Scientist: The target is small ribosomal subunit protein uS17 from the Patescibacteria group: MTTTNSSKRTDVRRSLIGTVTSNAMAKTIVVRVERMVQHPKYGKTYMVSKKYKAHDAEGKARLGDVVEIQETRPLSADKRWRYIKTITENK

The starting binder is a nanobody: QVQLQESGGGSVQAGGSLKLSCAASGRIDSIEIMGWFRQAPGQDREFVATISYGGSTDYADSVKGRFTISRDNAKNTGYLQMNSLKPEDTAVYYCAAEIIYPSLGGLKAVYWGQGTQVTVSS

Modelled complex:
Amino acid sequence: MTTTNSSKRTDVRRSLIGTVTSNAMAKTIVVRVERMVQHPKYGKTYMVSKKYKAHDAEGKARLGDVVEIQETRPLSADKRWRYIKTITENK
Amino acid sequence: QVQLQESGGGSVQAGGSLKLSCAASGRIDSIEIMGWFRQAPGQDREFVATISYGGSTDYADSVKGRFTISRDNAKNTGYLQMNSLKPEDTAVYYCAAEIIYPSLGGLKAVYWGQGTQVTVSS
Repeated sequence: MTTTNSSKRTDVRRSLIGTVTSNAMAKTIVVRVERMVQHPKYGKTYMVSKKYKAHDAEGKARLGDVVEIQETRPLSADKRWRYIKTITENK
Repeated sequence: QVQLQESGGGSVQAGGSLKLSCAASGRIDSIEIMGWFRQAPGQDREFVATISYGGSTDYADSVKGRFTISRDNAKNTGYLQMNSLKPEDTAVYYCAAEIIYPSLGGLKAVYWGQGTQVTVSS
């Protein structure tokens, strides 16, 4: 059991859900995360999209899957996320 | 799992009407926002309309007054009534749904349909 103040640096790890757009690199997937956003000043809706590199140590994620990824300590300059599980398989 | 299936596309003369449907299957109780986007050849995908679970709507300026978005929450189906169609409305229309996952702490994901072609001829 982890208490908040005894460890101080206990991570509040954020999770995201997105679609795997690449699994060509060894143990690495690229996940596109999208959100529908309304412009705060003008009220117009648009789609915001961002790609994340995530570690997939067991190679479970497949291209087109919708997956959960979670923040982790940096594994490289641009790999700060890890694969958690597949939400929707692309079959 | 969530899948979206569009229907209702086709060809129509300018001034005509079409009604698009988007049927969602899977965990459909969790669809927070349904929307429509469109893409003409050589152009970026463009926002058309959204509707929240509670019925709040938003429209692109180019379609206000001509298009009406609605949803039937019991059927997990969204609709886009398109009136007074113009040739510039010609595009592939994609349904999108933003799904919330309460079991994952309220995480959200966007799912897309395959698209349905709308062609408006003058």

How does it sit?

Colleague: Its CDR3 lies against the target's strands: Y101 on I17 and I87, L107 on S15, I17 and E68, and Y111 on V66 and T88. Binder I33 meets target M36, while binder F47 and D58 reach target T45. Numbering is sequential along each chain, without an antibody scheme. Every structure and binding outcome here comes from computation rather than experiment.

Scientist: What does Y to D at position 101 do?

Colleague: It gives a large predicted loss. Aspartate leaves target I17 and I87, and binder Y111 loses its contacts too. A short, charged side chain probably suits those hydrophobic isoleucines poorly.

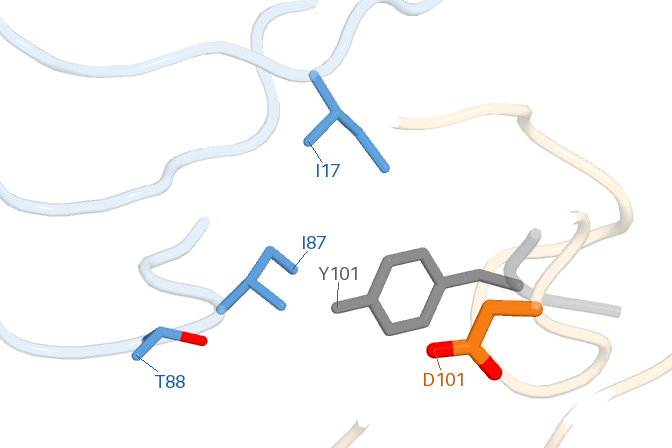
Y to D at position 101 near target I17, I87 and T88, with the old side chain gray, the new orange and target residues blue. These views use one predicted model apiece and draw its polar contacts as dashes; the text follows the consensus of the predictions, so the two can differ.

Scientist: And Y to F at position 101?

Colleague: A predicted gain, so this candidate becomes the parent sequence, the basis for further swaps. The ring still rests on target I17 and I87, and dropping the hydroxyl may better match that greasy patch.

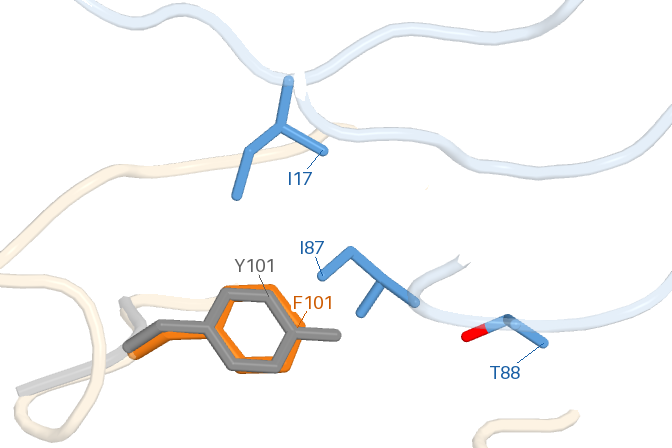
Y to F at position 101, with target I17, I87 and T88.

Scientist: How about E to D at position 32 in CDR1, with S to N at position 52 in CDR2?

Colleague: The pair brings a predicted gain, and both carry forward. Position 32 has no lasting target contact either way, and N52 only grazes target Q38. The contacts explain little, and neither swap can take sole credit.

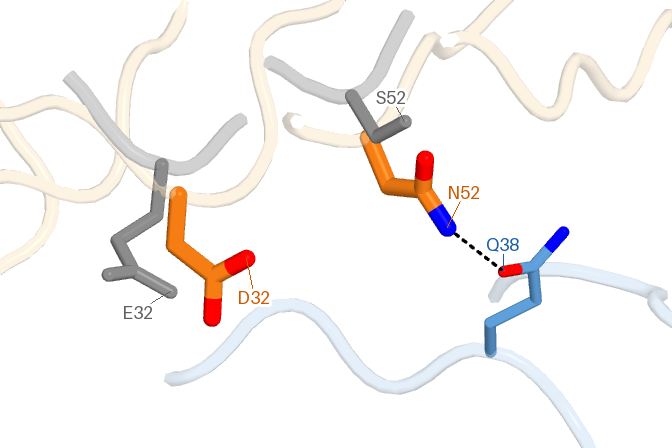
E to D at position 32 and S to N at position 52, with target Q38.

Scientist: In CDR3, what about Y to R at position 111?

Colleague: The predicted loss is large. Arginine keeps the contact with target V66 and a hydrogen bond to T88, but stops packing against T88. Binder Q1 also loses its bond to the target's E89 backbone. Hydrogen bonding to T88 apparently isn't enough.

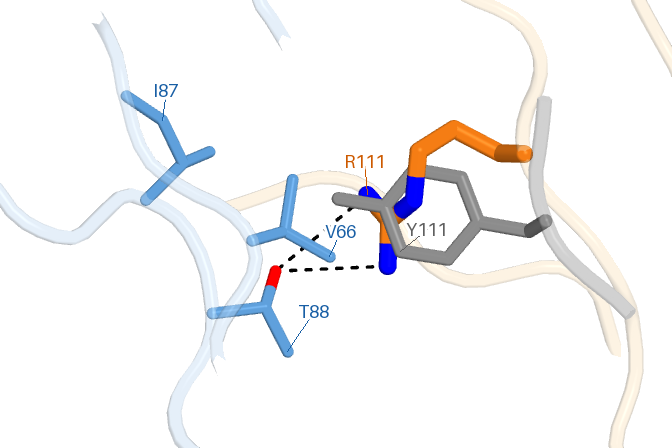
Y to R at position 111, with target V66, I87 and T88.

Scientist: Y to A at position 111?

Colleague: Also a large predicted loss. Alanine seems too short to reach target V66 and T88, and binder Q1 again loses its bond.

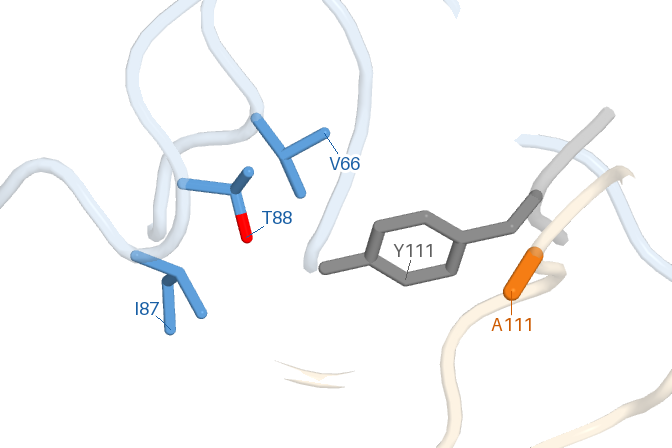
Y to A at position 111, near target V66, I87 and T88.

Scientist: And Y to P at position 111?

Colleague: That candidate takes a large predicted loss. Proline removes the aromatic ring and constrains the backbone, but the complex is too uncertain to interpret its contacts.

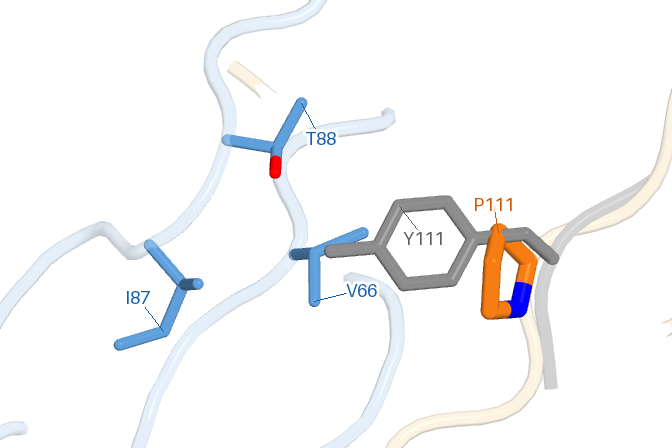
Y to P at position 111, alongside target V66, I87 and T88.

Scientist: In the same loop, L to D at position 107?

Colleague: A large loss is predicted. Leucine covers target S15 and I17, whereas aspartate keeps only I17, probably placing charge unfavorably beside a hydrophobic side chain.

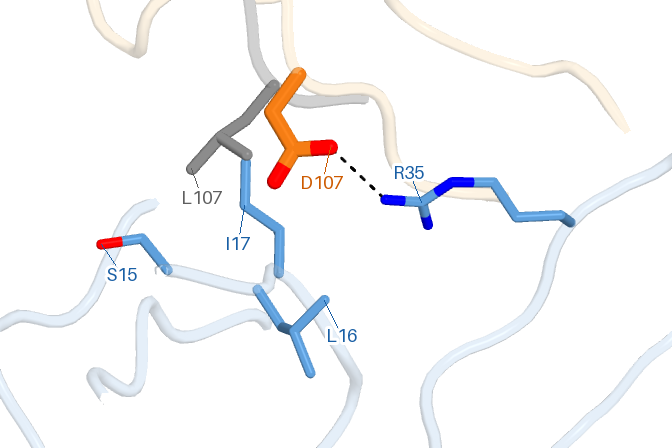
L to D at position 107, with target S15, L16, I17 and R35.

Scientist: What about L to F at position 107?

Colleague: It too produces a large predicted loss. Phenylalanine holds target S15 but gives up I17. Being hydrophobic seems insufficient here, and leucine's shape may be what spans both.

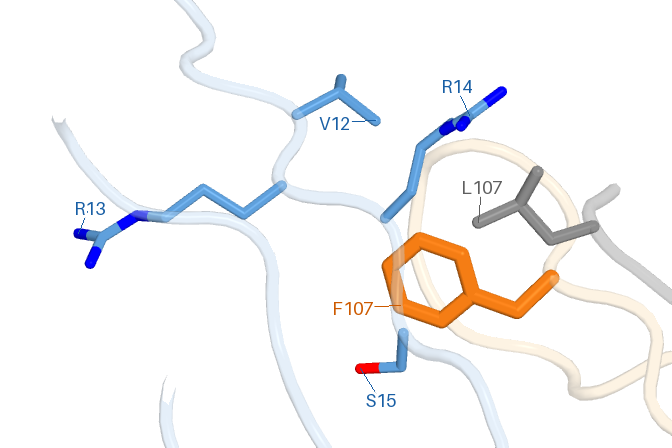
L to F at position 107 near target V12, R13, R14 and S15, with the old binder overlaid on the new pose.

Scientist: In CDR2, how does T to N at position 50 fare?

Colleague: It earns a predicted gain and joins the parent sequence. Threonine bonds to and leans on target T45; asparagine instead hydrogen-bonds to the V37 backbone and to Q38, also packing against Q38. Binder F37 and F47 now meet target Y46, and binder N52 settles against Q38. The amide, both a donor and an acceptor, plausibly helps reseat this face on the target loop.

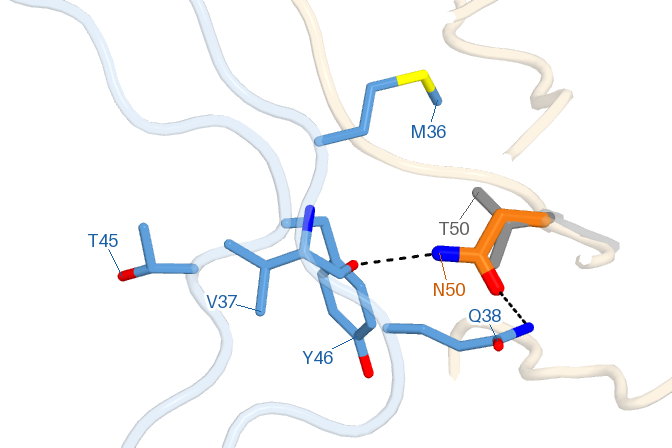
T to N at position 50, with target M36, V37, Q38, T45 and Y46.

Scientist: Further along CDR2, S to T at position 56?

Colleague: Predicted binding is about level, so serine stays. Threonine keeps the backbone hydrogen bond to target Q38 but drops the bond to H39, suggesting that one is dispensable. Binder N52 switches to bonding Q38 through its own backbone.

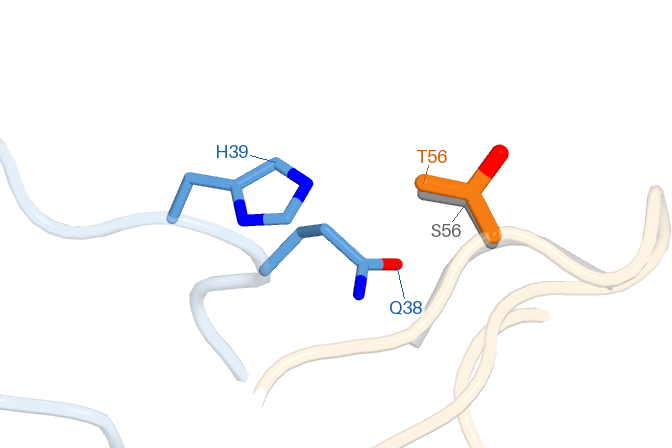
S to T at position 56, with target Q38 and H39.

Scientist: What of S to H at position 56 with D to T at position 58?

Colleague: Essentially no predicted change, and neither is kept. Histidine preserves serine's bonding partners and adds packing on target H39. In the parent sequence, D58 bonds to and packs against target H39 and Y46; threonine retains the Y46 packing and bonds to the Q38 backbone instead. These trades may cancel.

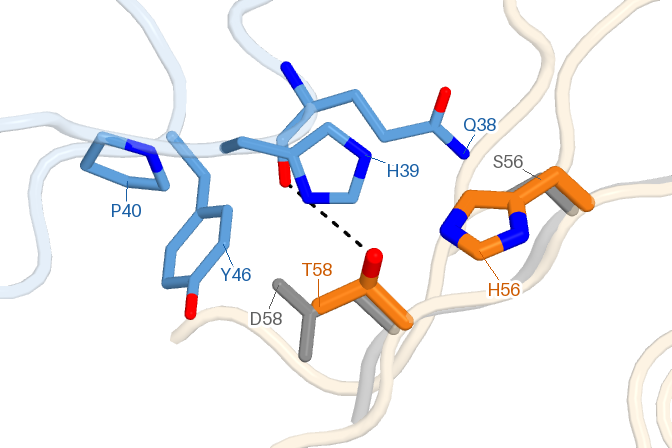
S to H at position 56 and D to T at position 58, with target Q38, H39, P40 and Y46.

Scientist: And I to G at position 51 in CDR2, with A to L at position 97 in CDR3?

Colleague: Together they cause a large predicted loss. Glycine gives up a faint touch on target Q38, while position 97 only brushes M36 either way. Binder F37 and F47 leave target Y46, and binder N50 trades the V37 backbone for T45. The effect looks indirect, and this candidate can't separate the swaps.

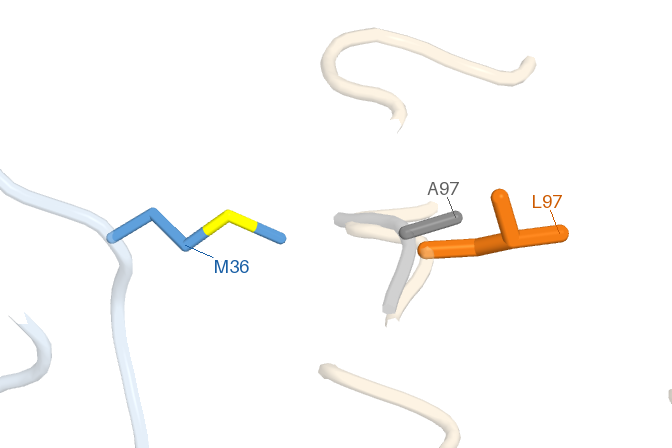
A to L at position 97, with target M36.

Scientist: How about Y to W at position 111?

Colleague: The result is a large predicted loss. Tryptophan lies against target I17, V66 and I87 but abandons T88, and binder Q1 loses its E89 bond. Among the residues tried, only tyrosine is seen both packing against and bonding to T88, which may explain its advantage.

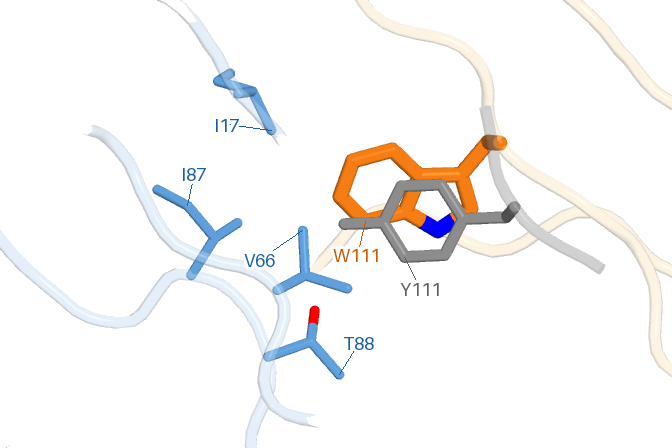
Y to W at position 111, with target I17, V66, I87 and T88.

Scientist: D to V at position 58, combined with L to F at position 107?

Colleague: A large predicted loss, with no reliable placement of the binder. Valine's side chain cannot make aspartate's hydrogen bonds to target H39 and Y46. But F107 alone is costly in an earlier parent sequence, so valine's share is unknown.

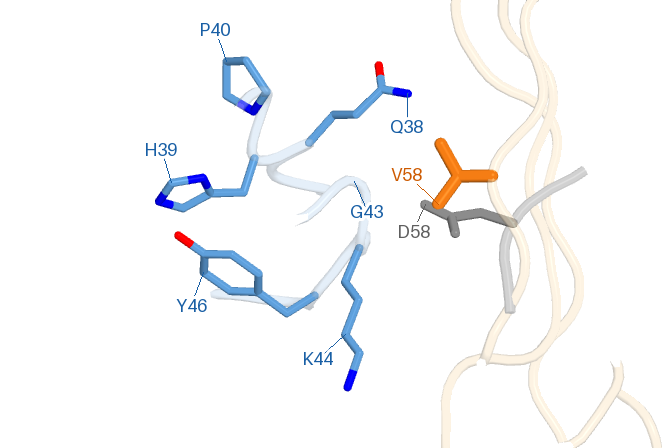
D to V at position 58, with target Q38, H39, P40, G43, K44 and Y46.

Scientist: In CDR1, what does I to L at position 33 do?

Colleague: It leads to a large predicted loss. Isoleucine touches target M36 and Q38, leucine only M36, and binder S56 loses its bond to target H39. The two side chains are isomers, so the branch position probably matters.

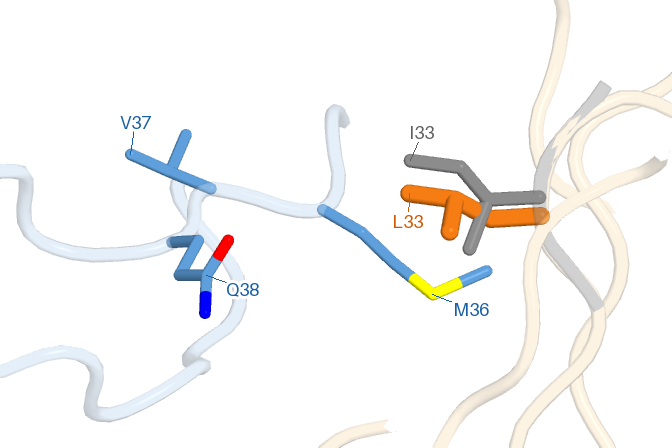
I to L at position 33, with target M36, V37 and Q38.

Scientist: And I to T at position 51?

Colleague: Here the predicted loss is large. Only a glancing contact with target Q38 disappears directly, but binder F37 and F47 again leave target Y46, and binder N50 returns to T45. Since the glycine candidate shifts similarly, I51 may support the shape of CDR2.

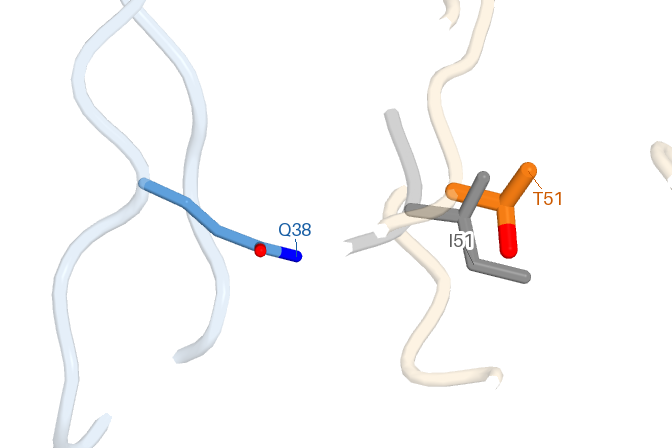
I to T at position 51, with target Q38.

Scientist: N to Y at position 50?

Colleague: That swap shows a large predicted loss. Tyrosine still engages target Q38 and adds T45, but the V37 backbone bond goes, as does the framework packing on target Y46. A new salt bridge from binder R45 to target E34 doesn't compensate. The ring may be too bulky for the seating asparagine allows.

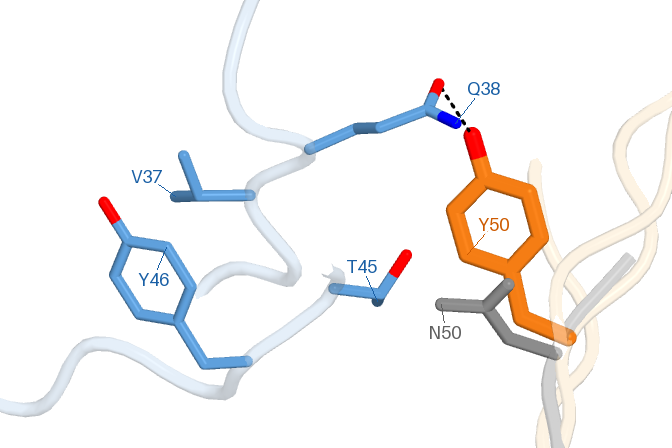
N to Y at position 50, with target V37, Q38, T45 and Y46.

Scientist: What about S to V at position 56, with K to S at position 108 in CDR3?

Colleague: They give a large predicted loss. Valine loses the hydrogen bonds to target Q38 and H39, while position 108 merely skims I17 either way. Binder N50 slips from target V37 to T45, and the framework leaves Y46. The contacts point toward position 56, but neither swap is isolated.

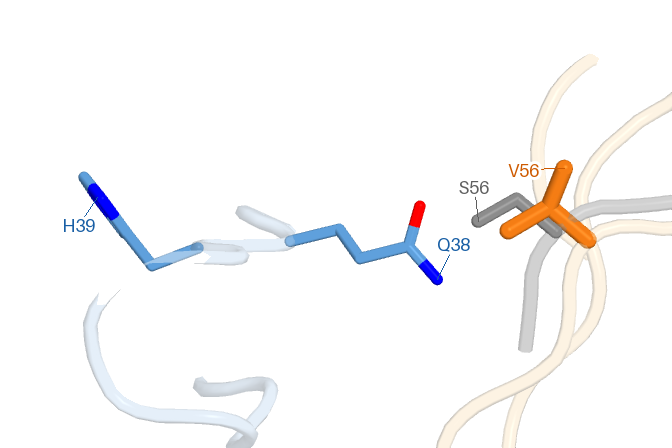
S to V at position 56, with target Q38 and H39.

Scientist: Which candidate is best overall?

Colleague: The one carrying E to D at position 32, T to N at position 50, S to N at position 52 and Y to F at position 101. It shows a large predicted gain over the start, with a confidently modelled interface: QVQLQESGGGSVQAGGSLKLSCAASGRIDSIDIMGWFRQAPGQDREFVANINYGGSTDYADSVKGRFTISRDNAKNTGYLQMNSLKPEDTAVYYCAAEIIFPSLGGLKAVYWGQGTQVTVSS

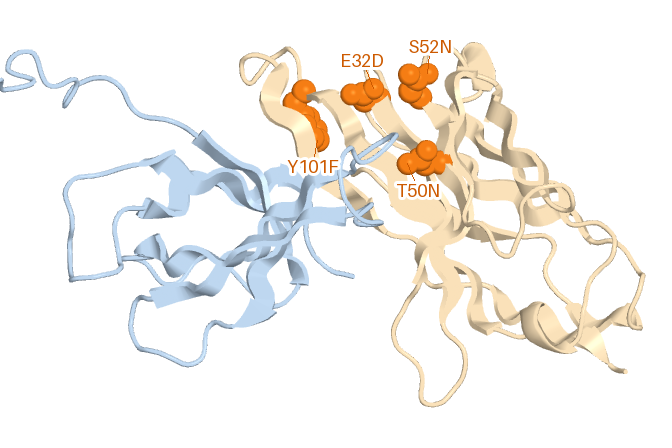
The whole final complex, target pale blue and binder pale orange, with side chains that differ from the start as orange spheres.

Scientist: So what does this target want from a binder?

Colleague: Along the strands, the predictions favor closely fitted, largely hydrophobic side chains: F101 on target I17 and I87, L107 across S15 and I17, and Y111 on V66 with a hydrogen bond to T88. Binder E98, V110 and W112 cover the target's E34, M36 and M47 patch, though no swap tests them.

At the target's V37 to H39 loop, they favor compact hydrogen-bonding residues, especially N50, accompanied by N52, S56 and D58, with some latitude at 56 and 58. Binder I33 bridges target M36 and Q38, binder F37 and F47 rest on target Y46, and I51 seems to provide indirect support.

They disfavor aspartate at 101 or 107, aromatic bulk at 50 or 107, and every tried replacement of I33, I51 or Y111, even ones that look conservative.